Client: What surface does this minibinder cover?

Consultant: A mostly helical face of a bacterial DUF86 domain-containing protein, where positively charged side chains lie beside a hydrophobic patch. The structures and binding effects discussed here are all computed, not measured.

Client: The target sequence is: MKKDRDYIMFLEDIFESAKNIEEYTRGFSEIKFCSNEQVNDAVMRRFEIIGEATKHIPVKIKRKYPKIAWKKMAGMRNVLIHEYFGVNKDKLWKTIKEDVPDLKNKVAKILKEIDKGNKAKKLI

The starting binder is: SPSPEEILEIGREAFRSGDPERMRAMGKYMAQVLYEMYESEDEDIDEELMEAYTELLQEFIAALQ

Here is the predicted structure of the unmutated complex.
């Protein structure tokens, strides 16, 4: 019962983490990002939050929004594993610049739809 | 080539061996397989299997530090 409404908080975590990644990397080149340990660590933490929060989104909700790459987002929590073993280094910066803004915008639209539905219900 | 499930079993053997070289080599291989599983559009990939890879690889990292 409350679990269905709890997914909204996980969507908010995803949105805020994606927004933070964009803010932390604004004006950075890939070389500057890779050489800045503090920014790199902050971004890694945000990817872990996105991936973990995505696991808590109910399958019913994921099916309602099939254009979102939920599985790919869940995989973001493994970014530290990928960095430790040197797997697909070339794709991390591309993910930051291309996938993060896209998922942020799509999640923002979901949150906006939920908020409109809540306001309509309160008018009863 | 071995299935993702067979690779997981070999990874568990590498962990139990305590051999750092086996764990580094197997860890890289498993991390690549895990990455590809999450990137795949194949919805039939077992979520429990991906979780088992993640957990084992986190144990590798802890043991190798």

How does Y38→Q + E39→Q in the binder's second helix fare?

Consultant: Y38 rests against the target's K71, A74 and G75, while E39 forms a salt bridge with K72. The pair is expected to hurt. Q38 shifts to target N78 and hydrogen-bonds to H82, and Q39 has no lasting partner. Losing either the ring's packing or the charge pair could be responsible.

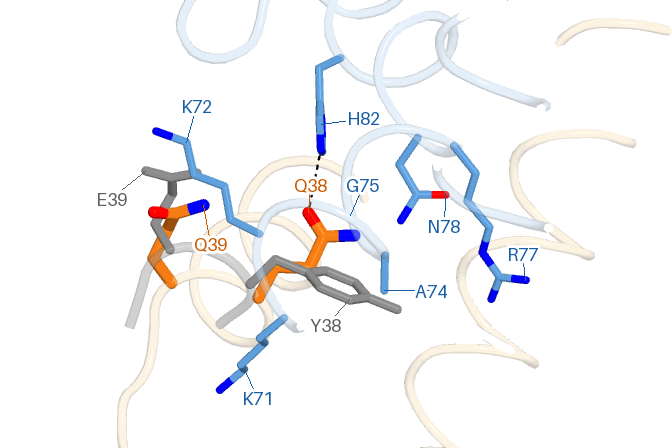
Y38→Q + E39→Q near target K71, K72, N78 and H82, with old side chains gray, new ones orange and target residues blue. The close-ups each come from a single predicted structure, whose polar contacts are dashed; the text follows the consensus of the predictions, so the two can differ.

Client: And M50→A + F60→M in the third helix?

Consultant: M50 touches target K71, and F60 touches F85. Predicted binding improves, making this the incumbent, the best design so far. Neither new side chain holds a contact, but binder E41 now reaches target A69 and K71. The binder's loop may settle better, though neither change can be credited alone.

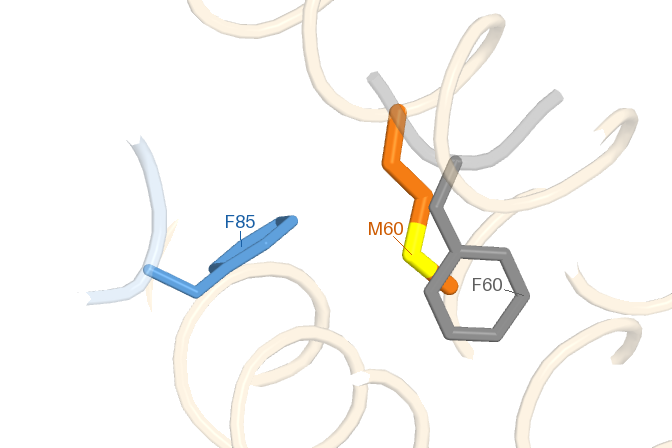
F60→M beside target F85.

Client: What about E41→R + L64→K?

Consultant: In the loop, E41 contacts target A69 and hydrogen-bonds to the backbone of K71 and K72; third-helix L64 meets Y84. The design is inferior by the score. K64 still reaches Y84, but R41 disengages, perhaps repelled by the target's lysines.

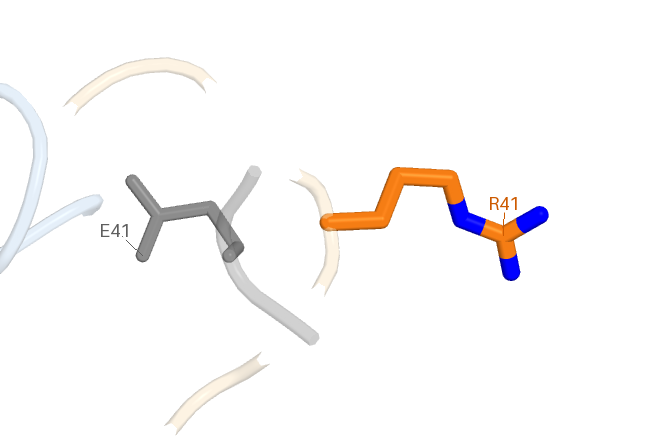
E41→R, with the old binder overlaid on the new pose and no target residue close enough to draw.

Client: Y38→A + E41→D?

Consultant: Y38 covers target K71, A74 and G75, and E41 holds the nearby backbone. Predicted binding falls sharply. Both replacements only graze the target. Alanine probably cannot cover the flat surface that suits a ring, and aspartate may be too short for glutamate's hydrogen bonds.

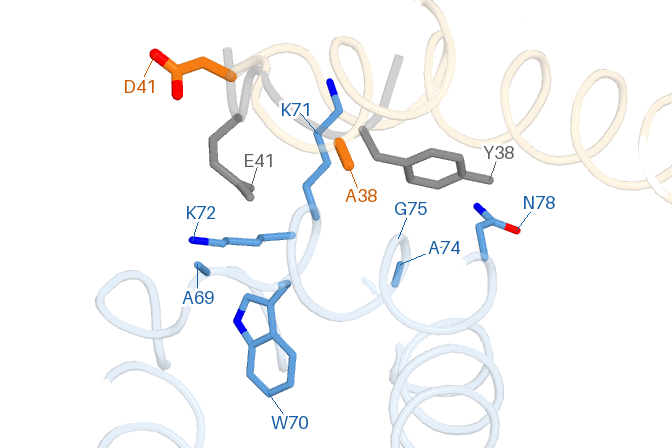
Y38→A + E41→D near target K71, K72, A74 and G75.

Client: How about E39→G + L57→K?

Consultant: E39 has no stable partner in the incumbent, while third-helix L57 lies against target I81 and F85. This is expected to hurt greatly. No reliable pose emerges, but a charge on the hydrophobic patch and a helix-loosening glycine are both plausible causes.

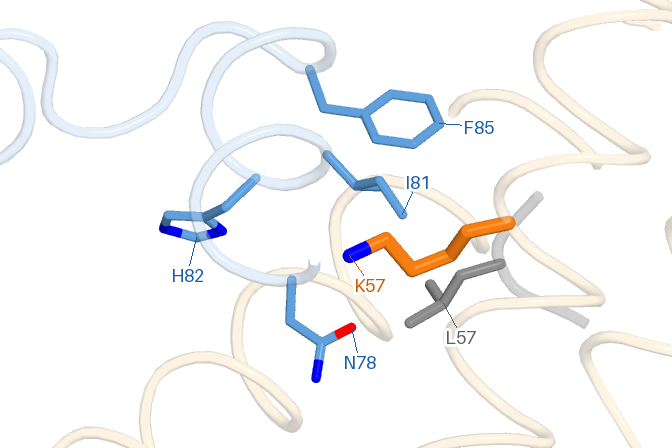
L57→K near target I81 and F85.

Client: K28→V + Y38→V?

Consultant: Second-helix K28 leans on target F85, and Y38 on the surface around G75. The design is far inferior by the score. Its placement is uncertain, so contacts offer no explanation, although valine is short and generally a poor helix former.

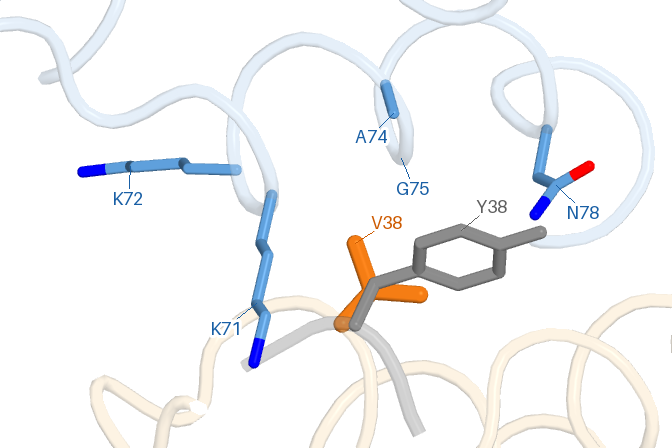
Y38→V near target K71, A74 and G75.

Client: What happens with G27→H + E41→D?

Consultant: Second-helix G27 just brushes target F85, and E41 bonds to the backbone of K71 and K72. Predicted binding is greatly reduced, with no dependable pose. Histidine may not fit in glycine's space, or the shorter acid may miss the backbone.

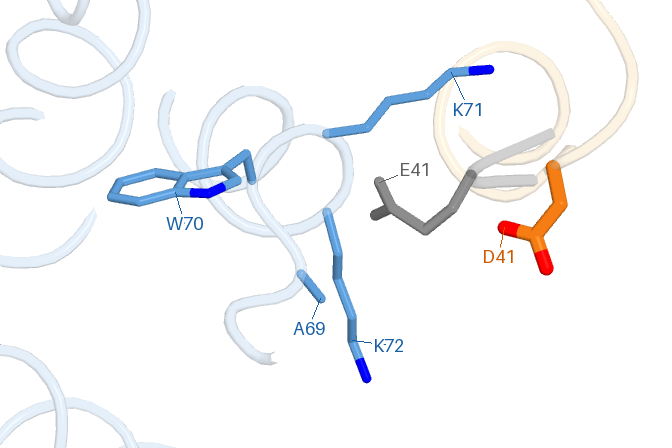
E41→D overlaid on the earlier design's pose, near target A69, K71 and K72.

Client: E41→L + L57→I?

Consultant: E41 engages the target around K71, while L57 sits on I81 and F85. These changes are expected to hurt. I57 keeps both partners, but L41 hardly reaches K71, and binder L64 leaves target Y84. Leucine's inability to make side-chain hydrogen bonds may contribute.

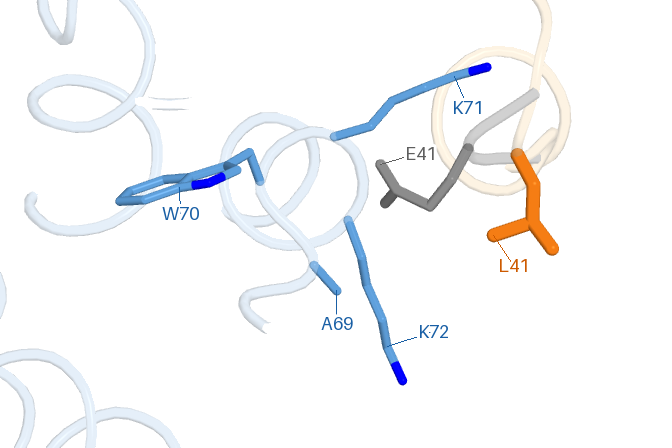
E41→L near target A69, K71 and K72.

Client: And L34→T + T54→N?

Consultant: Second-helix L34 touches target N78; third-helix T54 hydrogen-bonds to N78 and contacts I81. Predicted binding is reduced. T34 bonds to target H82, N54 keeps the N78 bond but loses I81, and binder E41 loses A69 and K71. Polar contacts seem a poor substitute for packing here.

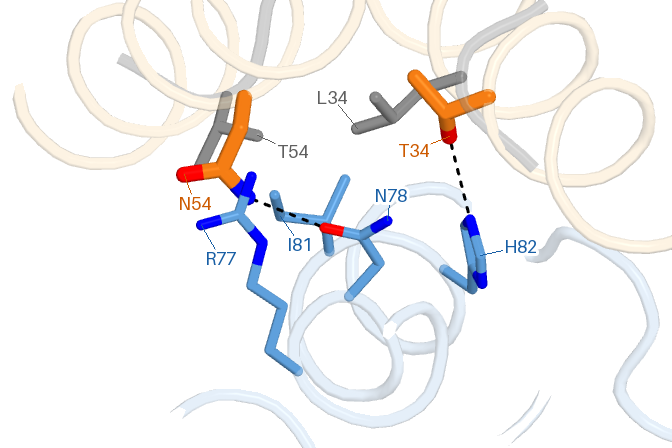
L34→T + T54→N near target N78, I81 and H82.

Client: Y38→M + E41→M?

Consultant: Both original residues meet target K71, with Y38 also covering A74 and G75. By the score, the result is far inferior. M38 makes only glancing contact, and M41 touches K71 without hydrogen bonding. Binder M37 and S40 also lose their backbone bonds to K71, suggesting that this whole region loosens.

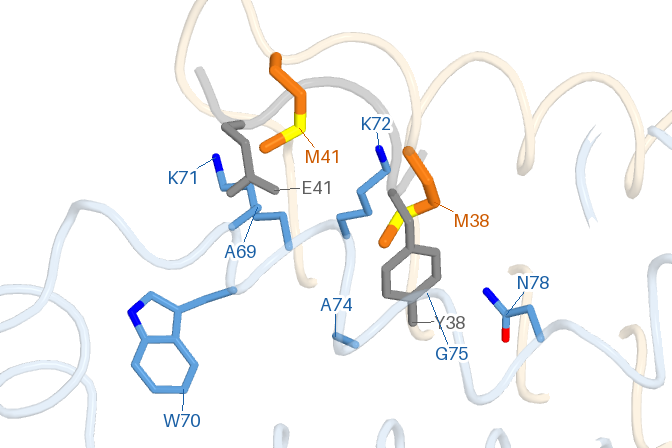
Y38→M + E41→M near target K71, G75 and N78.

Client: What about A31→I + L57→T?

Consultant: Second-helix A31 and L57 share target F85, and L57 also meets I81. Predicted binding drops steeply. I31 reaches target I81, H82, F85 and V87, but T57 scarcely touches the patch, and binder L34, Y35 and E41 lose contacts. Isoleucine may wedge the surfaces apart, or threonine may be too small and polar.

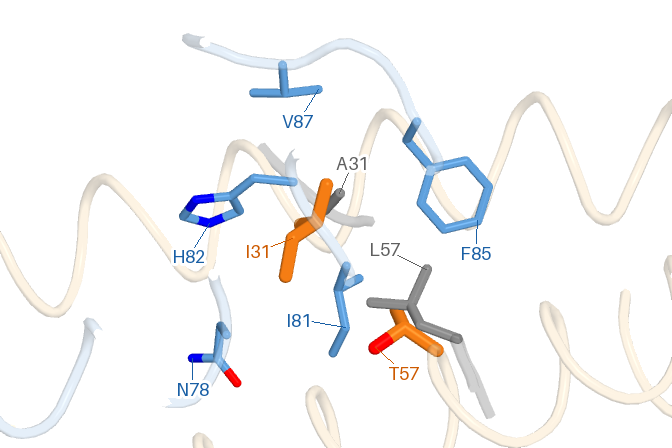
A31→I + L57→T near target I81, H82, F85 and V87.

Client: K28→F + Y38→I?

Consultant: K28 lies along target F85, and Y38 over K71, A74 and G75. The pair is expected to hurt badly. The pose is too uncertain to interpret, though the result fits a preference for tyrosine at binder position 38.

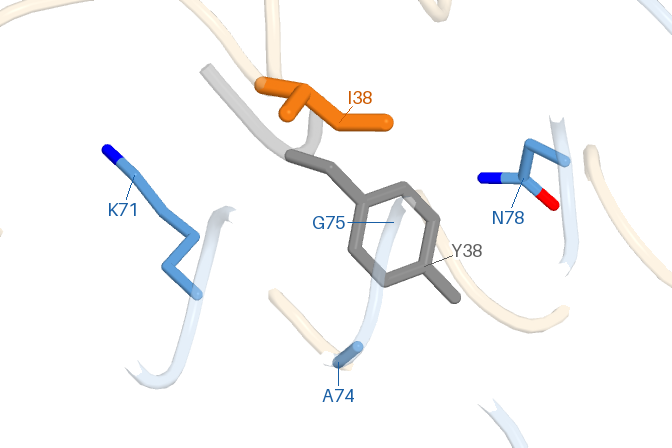
Y38→I near target K71, A74 and G75.

Client: Q32→H + T54→Y?

Consultant: Second-helix Q32 skims target V87, while T54 bonds to N78 and touches I81. This design is superior by the score and becomes the incumbent. H32 still only skims V87. Y54 gives up the hydrogen bond and lies against target R77 and I81, while binder E41 loses A69 and K71. A broad ring suits arginine and isoleucine side chains and may explain the gain, but its effect is not isolated.

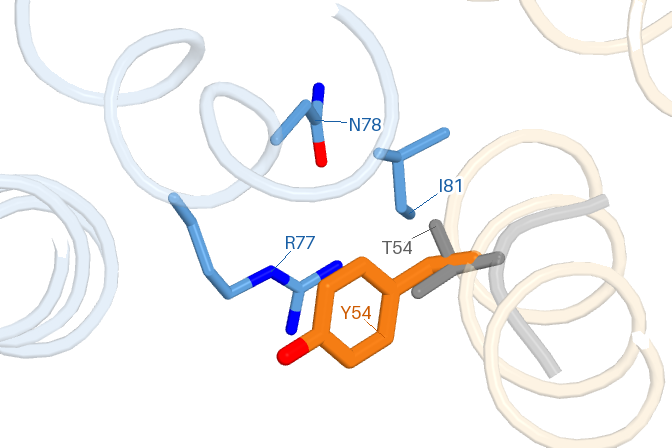
T54→Y near target R77, N78 and I81.

Client: How about Y35→D + I61→A?

Consultant: Second-helix Y35 contacts target H82, V87 and N88 and hydrogen-bonds to K91; third-helix I61 spans I81, Y84 and F85. Predicted binding is much reduced. D35 bonds to H82 and N88 but loses V87 and K91, and A61 loses I81 despite a new backbone bond to Y84. The added bonds apparently cannot repay the lost hydrophobic coverage.

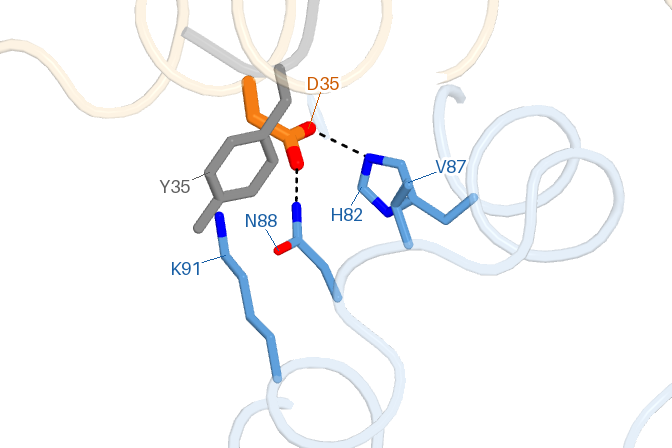
Y35→D near target H82, V87, N88 and K91.

Client: Y35→M + L64→Y?

Consultant: Y35 has those same partners, and L64 rests on target Y84. The design is inferior by the score. M35 preserves the packing but lacks the K91 bond, and Y64 only brushes Y84. Either loss could matter.

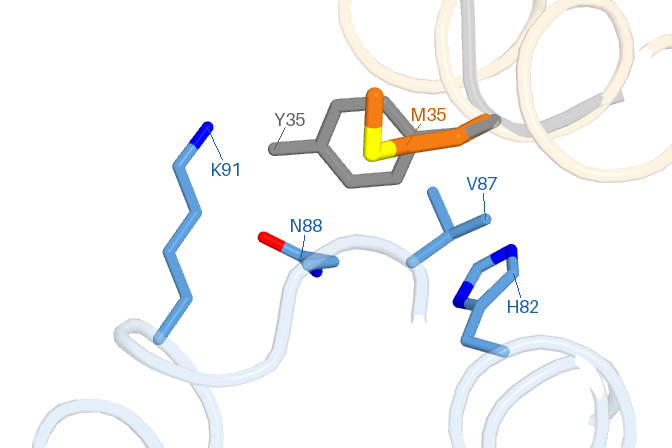
Y35→M near target H82, V87, N88 and K91.

Client: And S40→E + I61→Y?

Consultant: Loop residue S40 bonds through its backbone to target K71, and I61 covers I81, Y84 and F85. This is expected to hurt. E40 keeps the bond, but Y61 trades I81 and F85 for L80, retaining Y84, and binder K28 also leaves F85. The ring may be too bulky for isoleucine's niche.

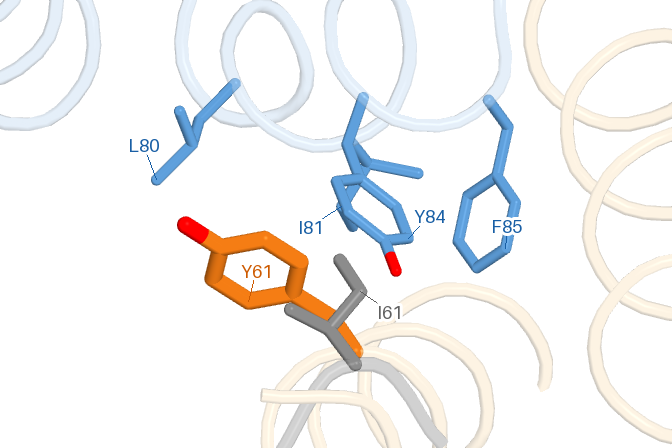
I61→Y near target L80, I81, Y84 and F85.

Client: Which design is best overall?

Consultant: The one carrying M50→A + F60→M + Q32→H + T54→Y. It is far superior to the start by the score, and its interface is predicted with confidence.

Its sequence is: SPSPEEILEIGREAFRSGDPERMRAMGKYMAHVLYEMYESEDEDIDEELAEAYYELLQEMIAALQ

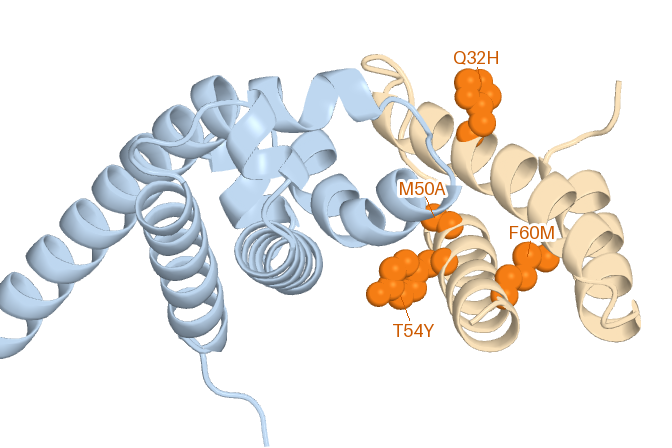
The final complex, with the target pale blue, the binder pale orange and side chains that differ from the start as orange spheres.

Client: What does this target want from a binder?

Consultant: The predictions favor close hydrophobic coverage of target I81, Y84 and F85, supplied by the binder's aliphatic L57, I61 and L64, small A31 and the long side chain of K28. They also favor binder tyrosines: Y38 over target A74 and G75, Y35 against H82, V87 and N88 with a bond to K91, and Y54 against R77 and I81. Alongside these, the binder's acidic E47 and E51 pair with target K55, E51 also pairs with R77, and the backbone in and beside the loop holds target K71.

Every design replacing binder Y38 or E41 fares worse, although the best design does without several of E41's earlier contacts. The predictions also discourage polar or charged residues at binder position 57, much smaller or larger ones at 61, and trading packing for hydrogen bonds. Because the changes come in pairs, each single-position preference remains an inference.